The starting design is an 86-residue minibinder that rests its second and third helices, with neighbouring loops, against an acyl carrier protein from Lachnospiraceae.

Target: MILDDIKEIINETFKINKEIIEMGTPLYNGGLNLNSIQLLELTVSIEEYYEKEFNPDDLTEENFSNVEKLCQLIEEKLL

Starting design: SKKTVKELYEEFLEVLREFVSEEGEEVYVAEALKLLLRLKKRGRKVDVKTFFRKLLMFLNIAPPDEEDEVDEEELEEILEEVEEQQ

Here is the predicted structure of the unmutated complex.
């Protein structure tokens, strides 16, 4: 499941407890509260896991707003 | 005409100055270059232009917080190491 993969990736990358990661969890401006460099690091970790790169144009405010949106982006662009 | 890492870094700096104070830009760039270096050391083939473009996308989403200082010698060392691993 993409959600389970993302929880593992976030835990490995940032040492954030998987228990606080849910579909509605914001990635920035609250929730995980990631900054721009951390968002890029997350993006790269996801790309390494799925062995495929995002187009920079897909790295938008909406697509990275919360865990659910990120999972949808992954399903649409990386799978 | 391919641009060097330093040239791409300079172009990124010009944009970054719209988001951070002059003092904050060096810290931010150092952290970004550390990430790039970490990726290259892991053997990841990274197109540096694409790396900075992705970073610019996120800069608009989650602008950096204010500042710890970075040693200018450390920044130059990081830049040299990134260039060597091109």
């Amino acid at each position: 499941m993409i959600l389970d993969d993302i929880k593992e990736i976030i835990n490995e990358t940032f040492k954030i407890n998987k228990e606080i990661i849910e579909m509605g969890t914001p990635l920035y401006n609250g929730g995980l509260n990631l900054n721009s460099i951390q968002l890029l690091e997350l993006t790269v970790s996801i790309e390494e896991y799925y062995e495929k790169e995002f187009n920079p144009d897909d790295l938008t405010e909406e697509n990275f707003s919360n865990v659910e949106k990120l999972c949808q982006l992954i399903e649409e662009k990386l799978l | 005409s391919k641009k060097t890492v330093k040239e791409l870094y300079e172009e990124f700096l010009e944009v970054l100055r719209e988001f951070v104070s002059e003092e904050g830009e060096e810290v931010y760039v150092a952290e970004a270059l550390k990430l790039l270096l970490r990726l290259k050391k892991r053997g990841r083939k990274v197109d540096v232009k694409t790396f900075f473009r992705k970073l610019l996308m996120f800069l608009n989403i989650a602008p950096p917080d204010e500042e710890d200082e970075v040693d200018e010698e450390e920044l130059e060392e990081i830049l040299e190491e990134v260039e060597e691993q091109q």

The binder's nonpolar side chains cover a patch around target L40, while its arginines and a lysine meet the surrounding acidic residues. All structures and binding effects here are computed, not measured. Residues are the binder's unless marked as the target's.

In helix 3, M57 touches target L59, and F58 spreads across target S36, L39, L40, T43, L59 and F64. Is my colleague right that M57->W + F58->N should bind more poorly than the starting design?

Yes, far more poorly in the prediction, which finds no reliable binding arrangement. A bulky ring at 57 or a polar amide at 58 could each disrupt the packing. The starting design stays.

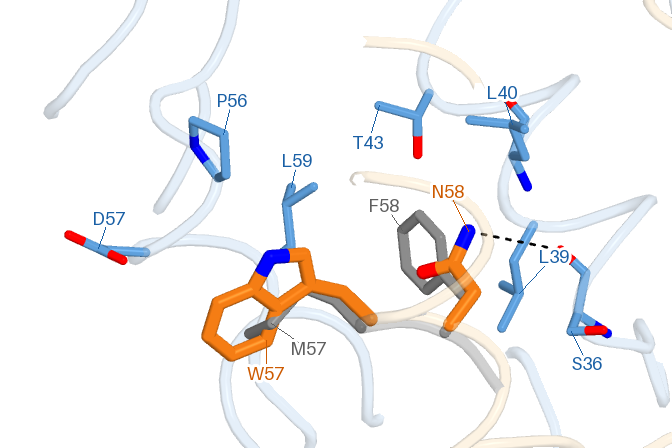
F58->N + M57->W near target L39, L40 and L59, with old side chains gray, new ones orange and target residues blue. These views use one predicted model apiece and draw its polar contacts as dashes; the text goes by what most predictions agree on, which may be fewer bonds.

Loop residue R44 forms salt bridges with target E47, E48 and E53 and hydrogen-bonds to the backbone of target V44. How would you characterise the effect of R44->V?

Favourable: predicted binding improves, and the replacement is kept. Valine only rests against target E48, and K54 loses its bridge to target E53. The contacts do not explain the gain, though exposed salt bridges often repay little of the cost of shedding water.

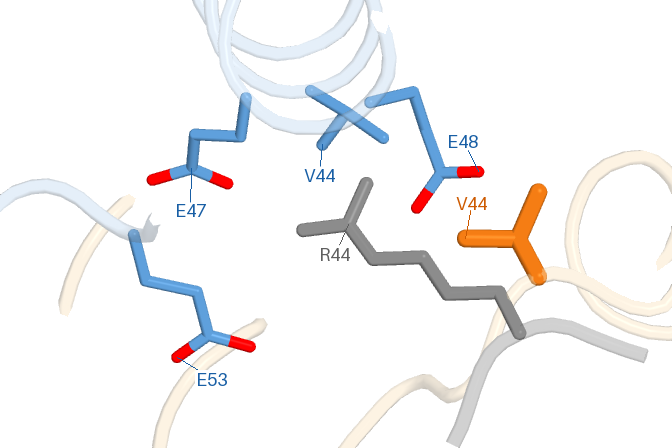
R44->V beside target V44, E47, E48 and E53.

In helix 2, L35 touches target I37, L40 and E41, and R38 pairs with that glutamate. In helix 3, M57 meets target P56 and L59, while L59 grazes target S36. Does L35->R + R38->Y + M57->F + L59->F enhance affinity, reduce it or leave it alone?

It sharply reduces predicted affinity and is dropped. R35 takes over the salt bridge but leaves target I37 and L40, and Y38 finds no lasting partner. F57 shifts to target L59 and T60, while F59 still just grazes. Lost nonpolar cover at 35 may contribute.

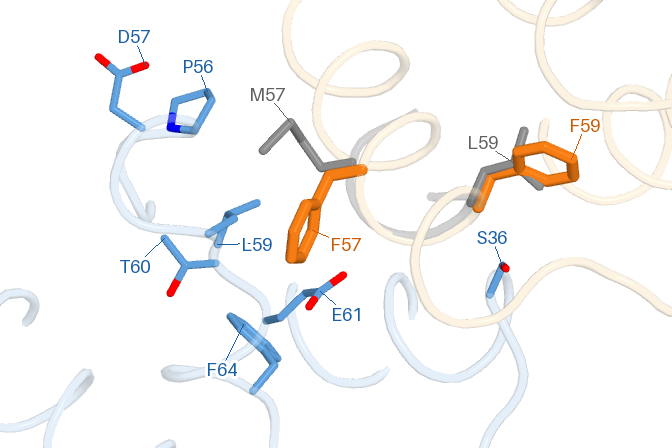
M57->F + L59->F near target S36, P56, L59 and T60.

E26, in helix 2, has no lasting target contact, while M57 lies on target P56 and L59. Is E26->R + M57->I an improvement or a regression?

Neither: it is predicted to perform on par, so the best design so far stands. R26 also stays clear of the target, and I57 keeps both of methionine's partners, apparently an adequate nonpolar substitute here.

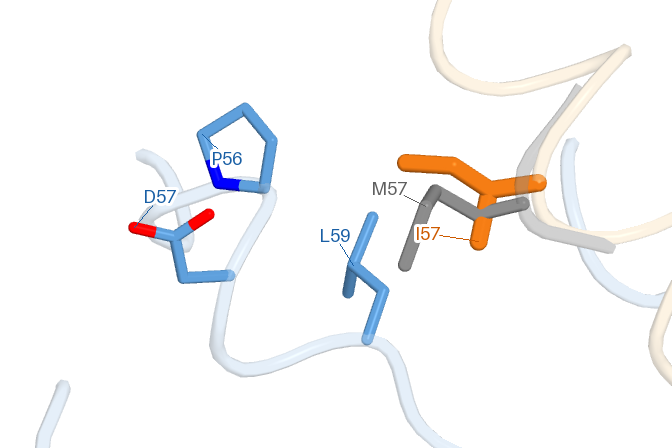
M57->I beside target P56, D57 and L59.

F58 reaches from target S36, L39 and L40 to target T43, L59 and F64. What is the net effect of F58->N alone?

A large predicted loss, so it is discarded. Asparagine retains only target S36, L39 and L40. Burying an amide among leucines probably costs hydrogen bonds to water with little in return.

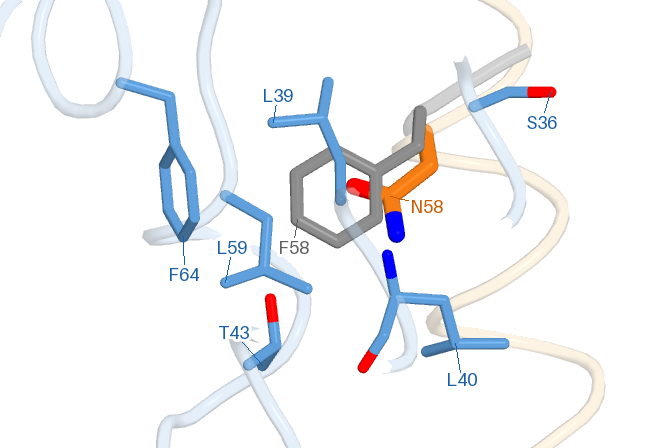
F58->N among target S36, L39, L40, T43, L59 and F64.

L35 and helix 3's L55 both touch target I37 and L40, with L35 also reaching target E41. F51 contacts target L40, and M57 target P56 and L59. Should L35->M + F51->D + L55->M + M57->N bind more poorly, as my colleague thinks?

Yes, the prediction agrees, and it is set aside. M55 keeps its partners and adds target S36, but M35 holds only target I37. N57 trades packing for a hydrogen bond to the backbone of target P56. D51 brings negative charge near target E47, so repulsion and thinner packing may share the blame.

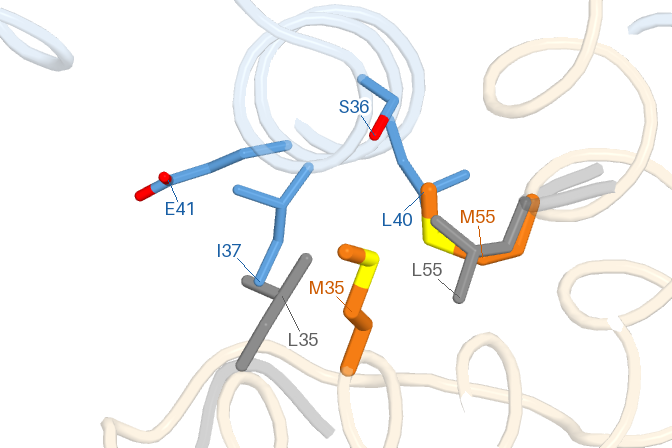
L55->M + L35->M near target S36, I37, L40 and E41.

A32, in helix 2, just brushes target I37, while F58 covers the broad patch around target L39 and L40. How does A32->I + F58->V affect binding?

Favourably, as modelled, and both are carried forward. I32 now rests on target I37, V58 keeps target S36, L39 and L40, and R42 gains a salt bridge to target E41. Valine reaches the same residues asparagine did, suggesting that nonpolar character matters more than reach, although the two replacements are not separated.

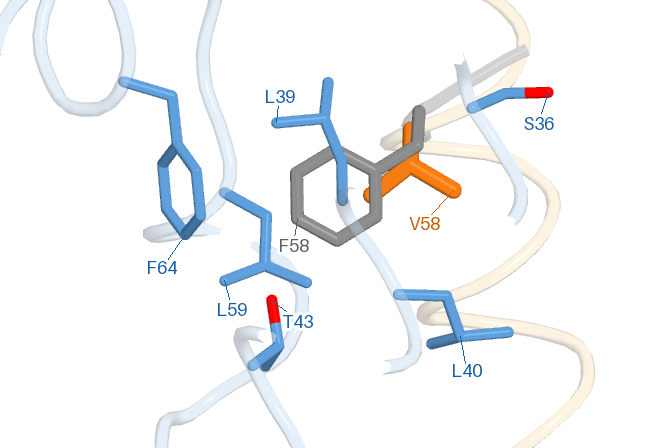
F58->V among target S36, L39, L40, T43, L59 and F64.

The ring of F51 lies against target L40. Is F51->A affinity-enhancing, affinity-reducing or neutral?

It is predicted to be strongly affinity-reducing, and F51 stays. Alanine makes no lasting contact, and V58 also loses target L40. The ring probably both covers that leucine and supports the neighbouring packing.

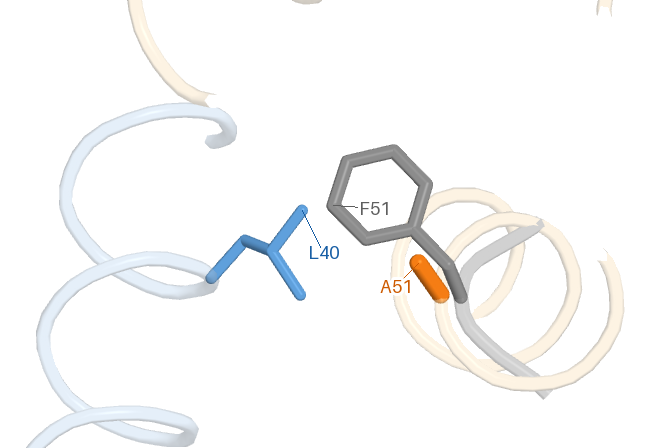
F51->A beside target L40.

E31 and I32 touch target I37 from helix 2, F51 covers target L40, and L59 skims target S36. Does E31->D + I32->V + F51->Y + L59->H improve on the best design so far or fall behind?

It falls far behind in the prediction, with no dependable docking, and is dropped. Shorter side chains at target I37 or a hydroxyl near target L40 could be responsible, but neither is isolated.

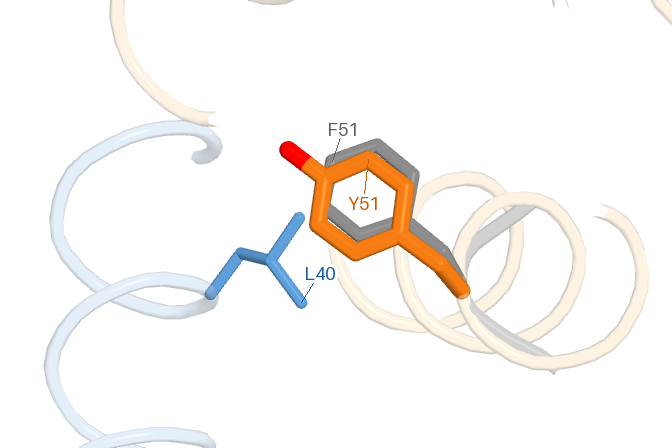
F51->Y beside target L40.

M57 now contacts target D57 and L59. What is the net effect of M57->I on this design?

A large predicted loss, with no trustworthy bound structure, so methionine stays. Isoleucine was tolerated earlier, alongside R26, A32 and F58. With the smaller V58 next door, methionine's length and flexibility may have become more important.

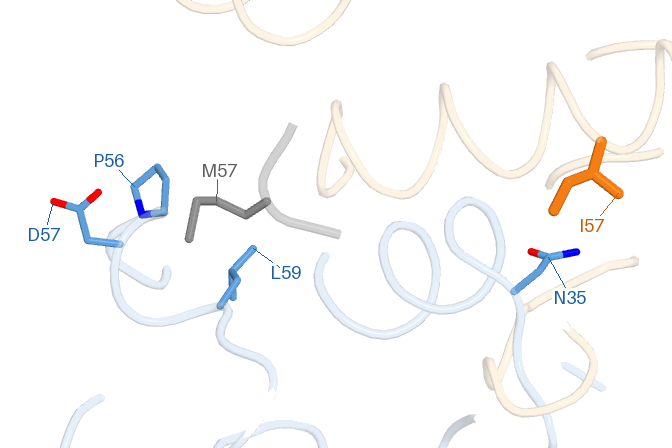
M57->I laid onto the earlier design's pose, near target P56, D57 and L59.

R42, in helix 2, pairs with target E41 and E48. K54, in helix 3, pairs with target E47 and E53 and touches target P56 and L59. M57 meets target D57 and L59, and L59 skims target S36. Is my colleague right to expect weaker binding from R42->K + K54->R + M57->I + L59->Q?

Yes, much weaker by prediction: no convincing complex emerges, and nothing is kept. The charges are preserved, but M57->I alone already gave this result, so the other replacements cannot be judged.

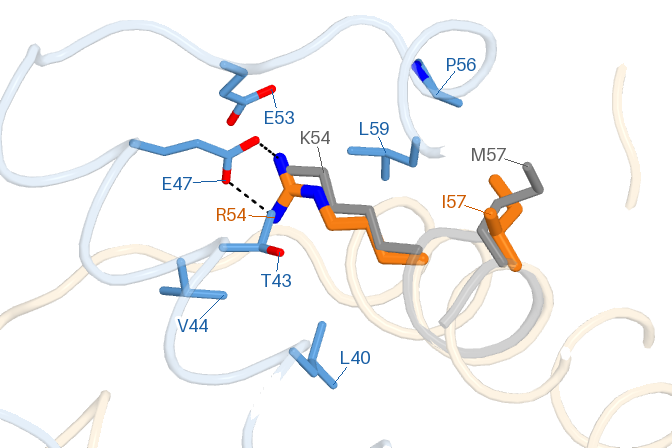
K54->R + M57->I near target E47, E53, P56 and L59.

K54 bridges to target E47 and E53. A62, in the loop after helix 3, touches target Y28 and N35 and shares a backbone hydrogen bond with target S36. How would you characterise K54->T + A62->Y?

Very unfavourable in the model, which cannot place the binder reliably, so both are discarded. Threonine cannot form lysine's salt bridges, and tyrosine may crowd the target's loop. Either could suffice.

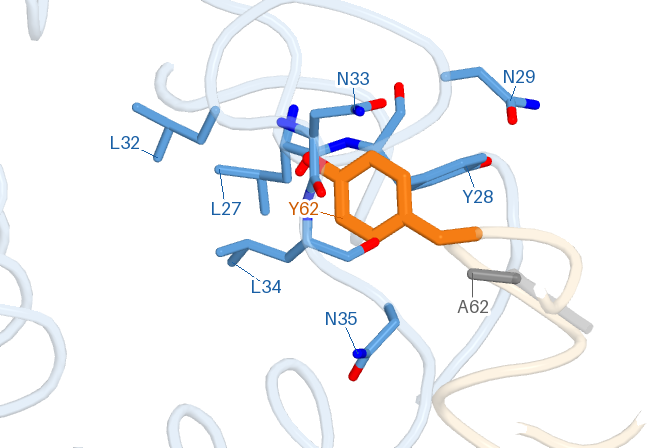
A62->Y laid onto the earlier design's pose, near target Y28, L34 and N35.

V58 contacts target S36, L39 and L40, while loop residue E67 has no regular partner on the target. Does V58->F + E67->N raise, lower or preserve affinity?

It lowers predicted affinity and is not adopted. F58 regains target T43, L59 and F64, but I61 loses target L39 and F64, and N67 remains out of contact. The ring may displace its neighbours, though the replacement at 67 could also matter.

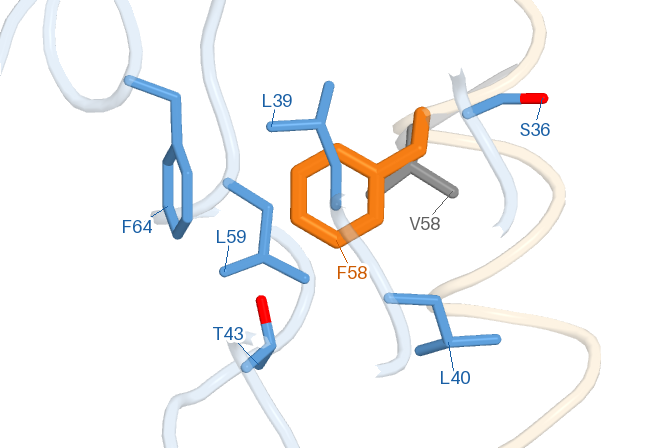
V58->F among target S36, L39, L40, T43, L59 and F64.

Loop residue P64 only grazes target S36. Is P64->L an improvement or a regression?

A predicted regression, so proline stays. Leucine reaches target N35, but Y28 and I32 lose target I37, and V58 loses target L40. Proline's rigidity may help hold the loop and nearby interface in place.

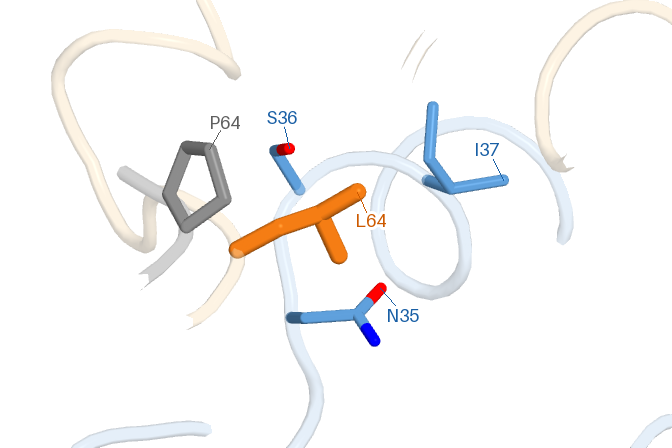
P64->L beside target N35, S36 and I37.

I32 rests on target I37. In helix 3, T50 brushes target E53 and P56, and R53 touches that proline. A62 meets target Y28, N35 and S36. What is the net effect of I32->L + T50->R + R53->M + A62->V?

A predicted gain, and all four are kept. R50 forms a salt bridge with target E53 and a hydrogen bond to the backbone of target F54, while M53 stays on target P56. V62 adds target L39 but lacks the backbone bond to target S36, and L32 only skims target I37 and L40. The new contacts at 50 and 62 are plausible contributors, neither tested alone.

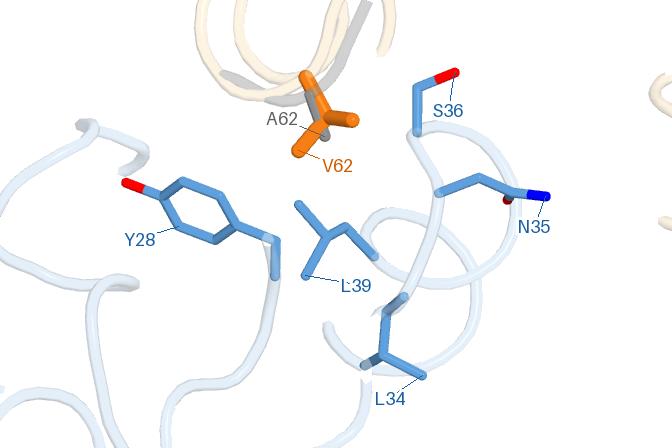
A62->V near target Y28, N35, S36 and L39.

M57 lies on target P56 and L59, and V58 on target S36, L39 and L40. Would M57->V + V58->A bind more poorly, as my colleague suspects?

Yes, far more poorly as computed, with no credible bound arrangement, and it is dropped. Shrinking both neighbours probably leaves the nonpolar patch underfilled.

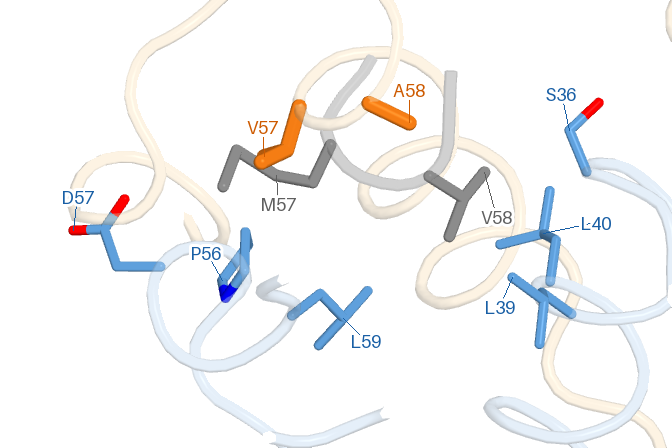
V58->A + M57->V laid onto the earlier design's pose, near target L39, L40, P56 and L59.

The best design overall carries A32->L + R44->V + T50->R + R53->M + F58->V + A62->V. Its interface is modelled with confidence, and it is predicted to bind far better than the start.

Final design: SKKTVKELYEEFLEVLREFVSEEGEEVYVAELLKLLLRLKKRGVKVDVKRFFMKLLMVLNIVPPDEEDEVDEEELEEILEEVEEQQ

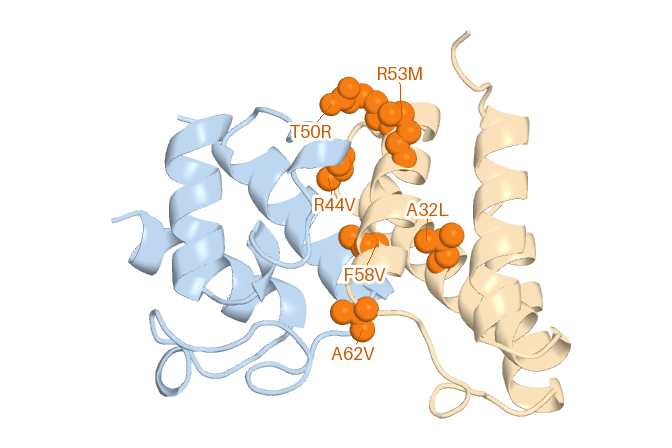
The final complex, with the target pale blue, the binder pale orange and side chains that differ from the start as orange spheres.

The predictions favour a well-fitted nonpolar centre: L35, F51, L55 and V58 around target L40, flexible M57 on target P56 and L59, and I61 and V62 by target Y28 and L39. At the rim, the favoured design sets positive R38, R50 and K54 against target E41, E47 and E53, although valine does better than arginine at 44. The predictions argue against alanine at 51, asparagine at 58, isoleucine at 57 beside V58 and leucine in place of P64, and less directly against negative charge near target E47 or a large ring at 62.